Changing a nanobody against FAM136A

The target was the protein FAM136A from Pentapetalae, or possibly one domain of it, and the binder was a nanobody (VHH). The site was a helical surface mixing hydrophobic and polar side chains. All structures and binding effects here were predicted by computation, not measured at the bench.

Target sequence: MDAIAAAEERIVSERLRQKLNEVNTAAQTQFAGIQDHVAFTLQQAYYRCAYECFDRRRNQEEIGRCVEHCSVPVHNAQNLFQNEMAKFQERLNRSLMVCQDKFESAKLQKNKSNATMELESCVDQSVHDSINVLPHLVDKLKASLGFNN

Starting nanobody: QVQLVESGGGLVQAGGSLRLSCAVSGRIPRSYFVGWFRQAPGKEREFVATIWWGFGVPLYADSVKGRFTISRDTAKNMVFLQMNSLKIEDTALYYCAVSKTFPIFFGSAAESVDYWGQGTQVTVSS

Numbering is sequential along each chain, with no antibody scheme. At the outset, the binder's CDR1 lay against target Met97 and Glu104, its CDR2 reached from Leu16 and Leu20 to Phe103 and Val123, and its CDR3 touched Leu20, Phe81, Met85, Leu92 and Asn93. Each candidate was compared with the parent, the best design up to then.

1. Once F102R was introduced in CDR3, the predicted interaction weakened. Binder Phe102 had rested on target Leu20 and Leu92, its backbone hydrogen-bonded to Gln89. With arginine, no reliable pose emerged. A charge was probably unwelcome between those leucines, and the parent stayed.

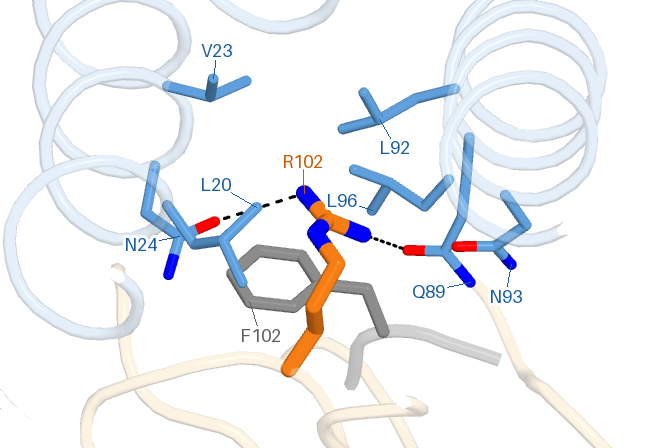
Close-up of F102R with target Leu20, Leu92 and Gln89, the old side chain in gray, the new one in orange and target residues in blue. Each close-up shows one of several predicted models, with close polar atoms joined by dashes; a bond that most other predictions lack is treated as absent in the text.

2. F105Y, S108T and S112Q, all in CDR3, together signalled a possible affinity gain in the prediction. Binder Phe105 had only grazed target Asn24 and Ala27, whereas Tyr105 hydrogen-bonded to Asn21 and engaged Asn24 through packing and a backbone hydrogen bond. Thr108 reached target Phe81, where serine had made no lasting contact, and Gln112 settled against Gln89. Any of these might have contributed, and all three were carried forward.

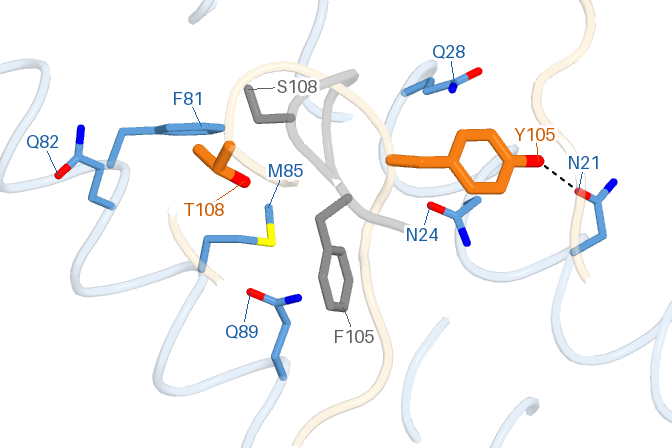
Close-up of F105Y and S108T with target Asn21, Asn24 and Phe81.

3. The I104L change in CDR3 was predicted to be about neutral for binding. Isoleucine had touched target Met85 and Gln89, and leucine touched Phe88 and Gln89. Trading one hydrophobic neighbour for another apparently offered little, so the parent kept isoleucine.

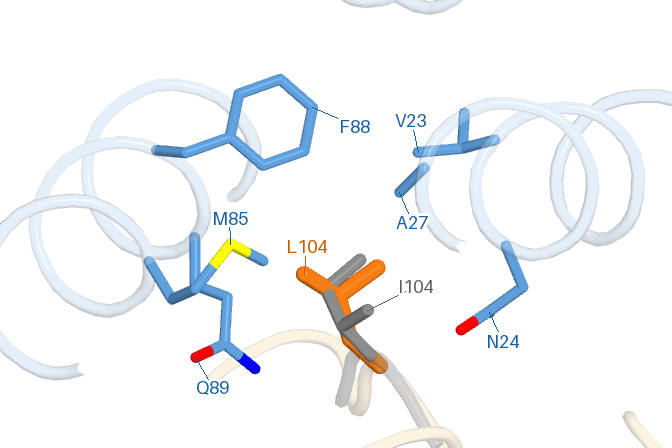
Close-up of I104L with target Met85, Phe88 and Gln89.

4. With I104V at the same position, predicted affinity rose. Valine also exchanged target Met85 for Phe88, but added backbone hydrogen bonds to Asn24 and Gln89. Binder Tyr105 gained Ala27 and Phe81, although Phe102 lost its bond to Gln89. The shorter side chain may have let the loop sit closer to the helices. This candidate became the parent.

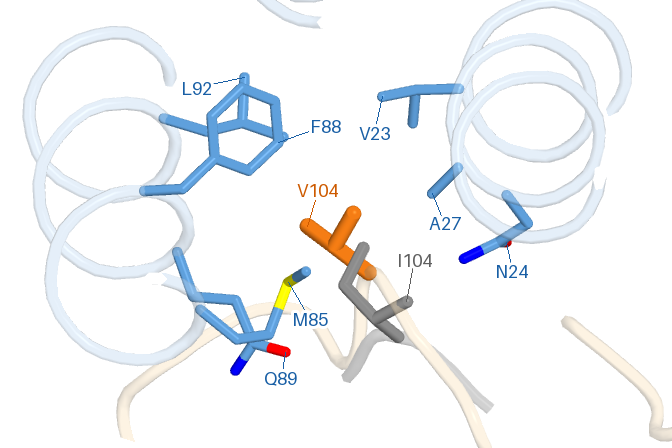
Close-up of I104V with target Asn24, Met85, Phe88 and Gln89.

5. G56K, in CDR2, brought a large drop in predicted affinity. Glycine had only brushed target Ser13, and lysine made a backbone hydrogen bond to it. Elsewhere, binder Leu59 came off target Leu20, Val104 lost its bond to Asn24, and Lys65 approached the like-charged Arg17. The local contact did not explain the loss, though the loop may have needed glycine's conformational freedom. Gly56 stayed.

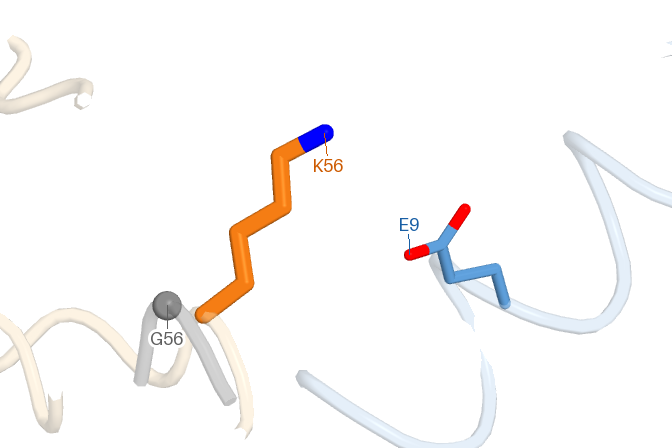
Close-up of G56K with target Glu9.

6. As far as predicted binding went, V104Q was strongly detrimental. Valine had packed against target Phe88 and Gln89, with backbone bonds to Asn24 and Gln89, while glutamine held no stable contact. Binder Phe102 also lost target Val23. A polar amide presumably suited this partly hydrophobic spot less than the aliphatic side chains had, and valine was retained.

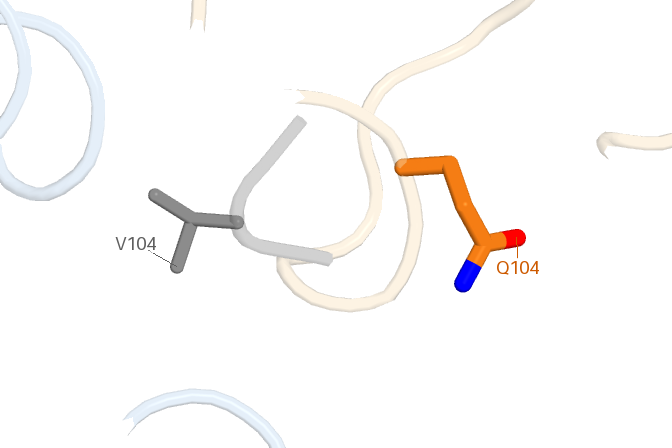
Close-up of V104Q, with the old binder laid onto the new pose.

7. Once F102M was made, the modelled interaction weakened sharply. In this parent, binder Phe102 lay among target Leu20, Val23, Asn24 and Leu92, and methionine left the complex without a dependable pose. Hydrophobicity alone was evidently insufficient. Like arginine, methionine is long and flexible, and may have failed to brace the loop. The parent stood.

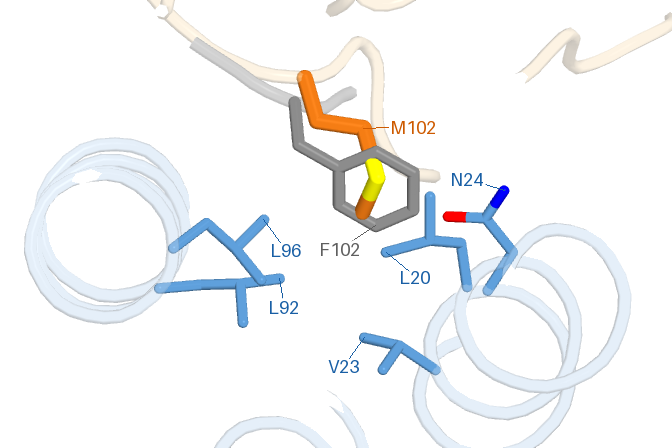
Close-up of F102M with target Leu20, Val23, Asn24 and Leu92.

8. For F106Y in CDR3, the computation pointed to a possible affinity gain. Phenylalanine had simply packed against target Asn24, and tyrosine kept that contact while adding a hydrogen bond. Binder Phe102 also recovered its backbone bond to target Gln89, and Val104 reached Met85. A ring bearing a hydroxyl seemed well matched to this amide-rich stretch of helix, and Tyr106 was kept.

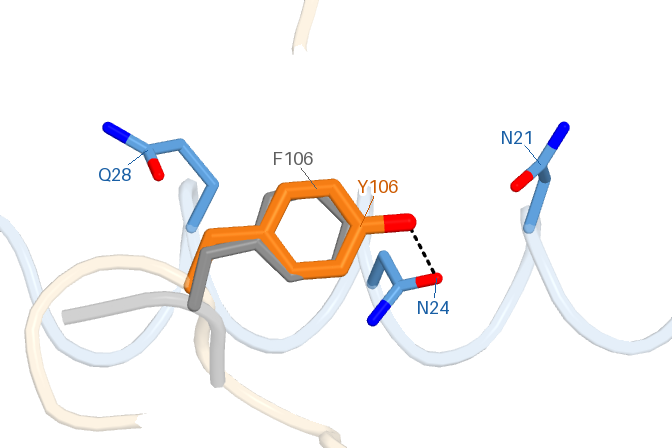
Close-up of F106Y with target Asn21, Asn24 and Gln28.

9. The W52Y change in CDR2 hurt predicted binding badly. Tryptophan had spanned target Leu20, Leu96, Gln100 and Val123, whereas tyrosine only skimmed Leu96 and Met97. New backbone bonds from binder Gly54 and Phe55 to target Gln100 did not compensate. The smaller, more polar ring probably could not cover this broad hydrophobic patch, so Trp52 remained.

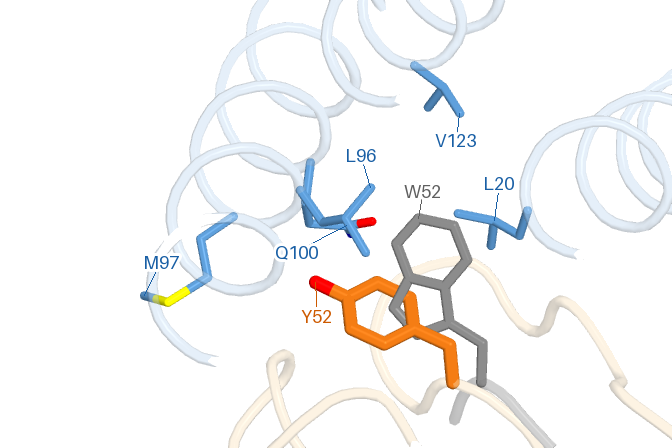
Close-up of W52Y with target Leu20, Leu96, Met97, Gln100 and Val123.

10. With T101V, F102V, G107E and E111R combined in CDR3, predicted affinity rose. Binder Val101 gave up threonine's hydrogen bond to target Gln89 but extended its packing to Glu90. Val102 left phenylalanine's contacts with Leu20, Val23 and Asn24, sitting against Leu92, Asn93 and Leu96 with a backbone bond to Asn93. Position 102 therefore did not require a ring, and a compact, branched side chain may have braced it too.  Glu107 hydrogen-bonded to target Gln35, where glycine had made no lasting contact, and Arg111 touched Gln82 as glutamate had. No single change could be credited, and all four entered the parent.

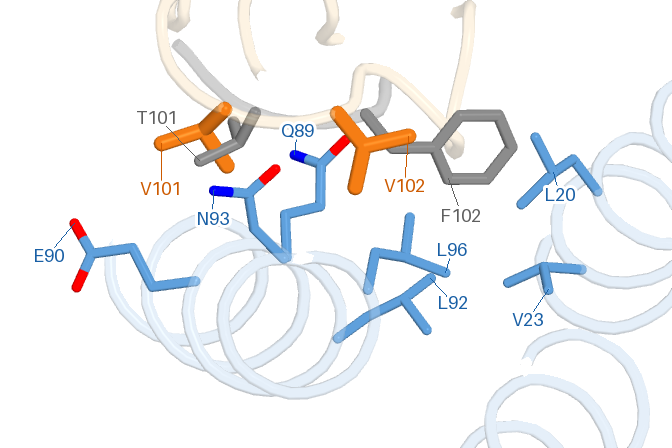
Close-up of F102V and T101V with target Gln89, Glu90, Leu92, Asn93 and Leu96.

11. F55Y in CDR2, with V104I, T108G and Q112D in CDR3, sent predicted affinity steeply down. Binder Tyr55 kept phenylalanine's contacts with target Gln100, Phe103 and Leu119. Ile104 shifted toward Leu20 and lost valine's backbone bonds to Asn24 and Gln89, consistent with the earlier preference for valine. Gly108 let go of target Phe81, and Asp112 only grazed Ala86, where glutamine had packed. The blame could not be apportioned, and none was kept.

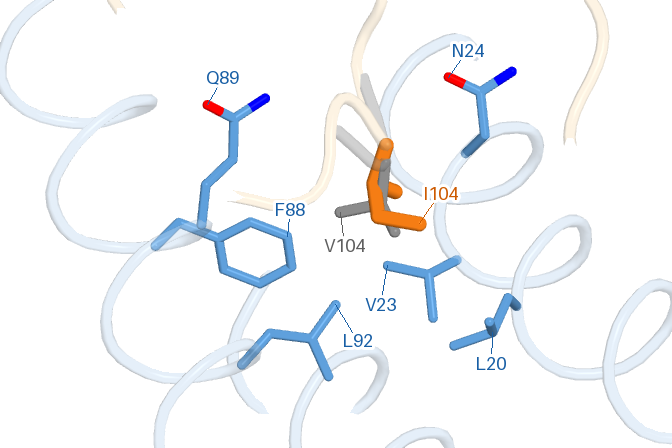
Close-up of V104I with target Leu20, Val23, Asn24, Gln89 and Leu92.

12. For modelled binding, F55S was severely detrimental. Binder Phe55 had lain against target Gln100, Phe103 and Leu119, which serine scarcely reached. Binder Trp52 picked up Leu119, but Thr108 lost Phe81. A small polar side chain presumably left this hydrophobic surface uncovered, and the parent was unchanged.

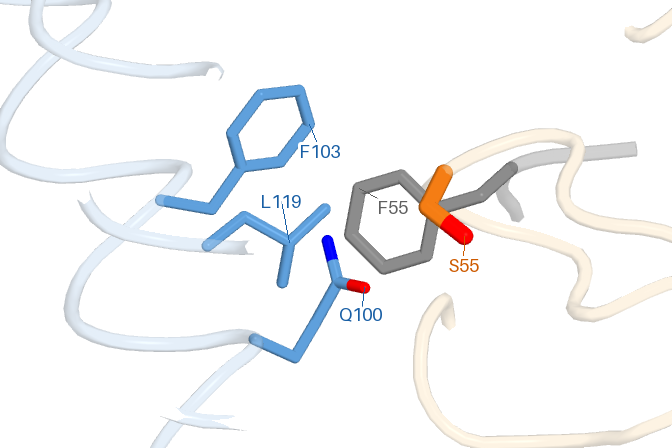
Close-up of F55S with target Gln100, Phe103 and Leu119.

13. Once Y105G was introduced, the predicted interaction became far weaker. By this stage binder Tyr105 nestled among target Ala27, Gln28, Phe31, Phe81 and Met85, hydrogen-bonding to Gln35 and, through the backbone, to Gln89. Glycine offered only a backbone bond to Asn24. Removing the ring likely emptied the pocket and loosened the loop, so tyrosine stayed.

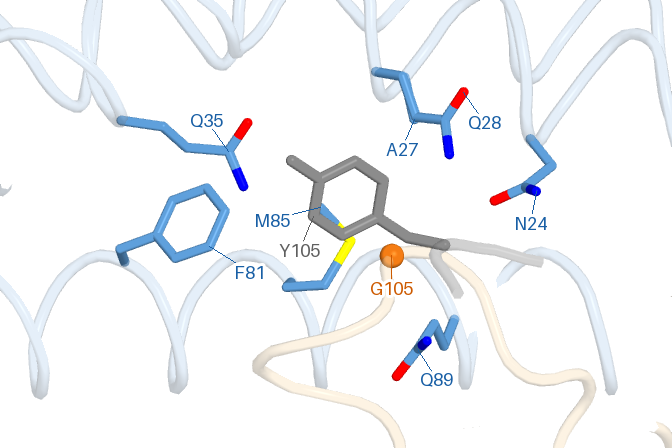
Close-up of Y105G with target Asn24, Ala27, Gln28, Gln35, Phe81 and Met85.

14. P58L in CDR2, with Y105L and Q112R in CDR3, signalled a large loss of predicted affinity. Binder Leu58, like proline, hardly met target Ser13 and Arg17. Leu105 retained much of tyrosine's packing but lost Phe31 and the bonds to Gln35 and Gln89, making a backbone bond to Asn24 instead. Arg112 gained a salt bridge to target Glu90, while binder Val101 lost that residue. Poorer filling at 105 was a plausible cause, though not isolated. The parent was retained.

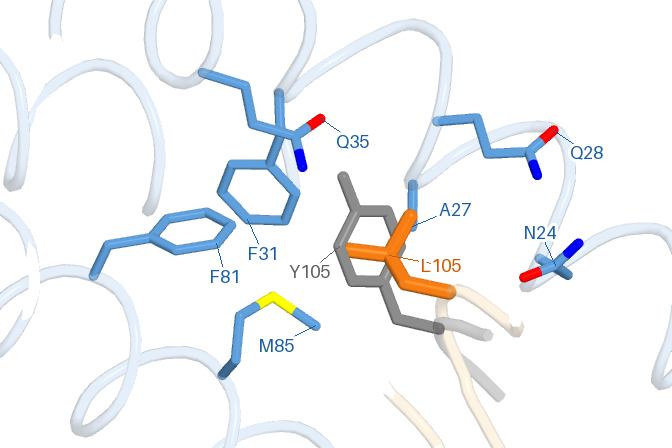
Close-up of Y105L with target Ala27, Gln28, Phe31, Gln35, Phe81 and Met85.

15. The V102F, Y105F and Q112S changes, all restoring starting residues, hurt predicted binding. Binder Phe102 returned to target Leu20, Val23 and Asn24 and left Leu96. Phe105 preserved tyrosine's packing but lacked its bonds to Gln35 and Gln89, and Ser112 lost Ala86. The missing hydroxyl may have mattered, but it was not tested alone. These reversions were dropped.

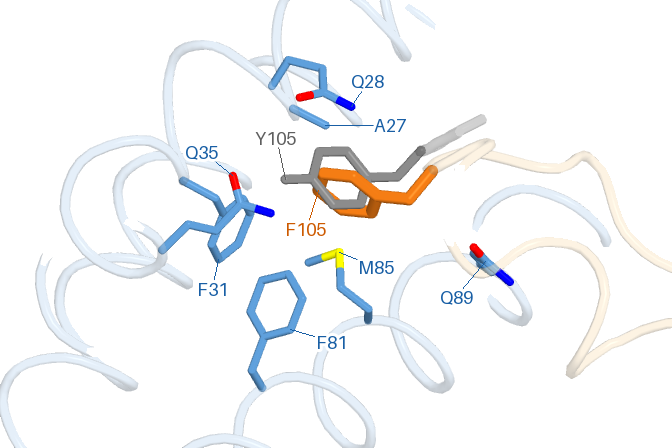
Close-up of Y105F with target Phe31, Gln35, Phe81 and Met85.

The best design overall was candidate 10, with a confidently modelled interface and predicted binding far better than at the start. It carried T101V, F102V, I104V, F105Y, F106Y, G107E, S108T, E111R and S112Q, all in CDR3.

Final nanobody: QVQLVESGGGLVQAGGSLRLSCAVSGRIPRSYFVGWFRQAPGKEREFVATIWWGFGVPLYADSVKGRFTISRDTAKNMVFLQMNSLKIEDTALYYCAVSKVVPVYYETAARQVDYWGQGTQVTVSS

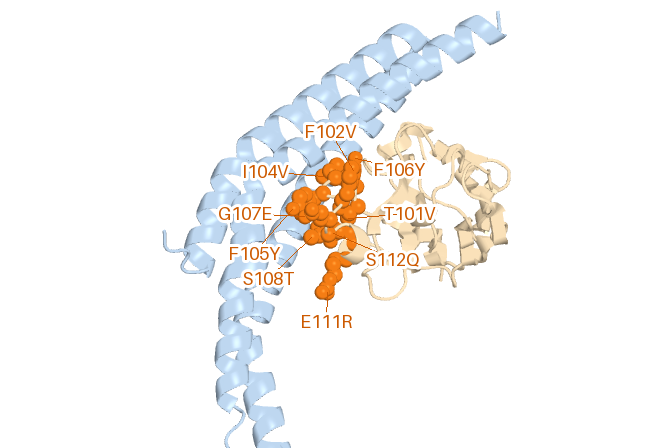
The whole final complex, with the target pale blue, the binder pale orange and side chains that differ from the start as orange spheres.

Against this target, the predictions favored large aromatics in CDR2: Trp52 over target Leu20, Leu96 and Val123, and Phe55 against Phe103 and Leu119, with glycine kept at binder position 56. In CDR3 they favored valine at 104, with backbone bonds to target Asn24 and Gln89, and phenylalanine or, in the best combination, valine at 102 beside Leu92. They also favored Tyr105 filling the pocket by target Phe31 and Phe81 while bonding to Gln35, and Tyr106 engaging Asn21 and Asn24. Binder Val101, Glu107, Thr108, Arg111 and Gln112 added contacts around these, but were supported only in combination.

The predictions argued against smaller side chains at binder positions 52, 55 and 105, lysine at 56, long flexible residues at 102 and a polar amide at 104. They favored covering the hydrophobic patches first, then adding hydrogen bonds to the surrounding asparagines and glutamines without giving up that packing.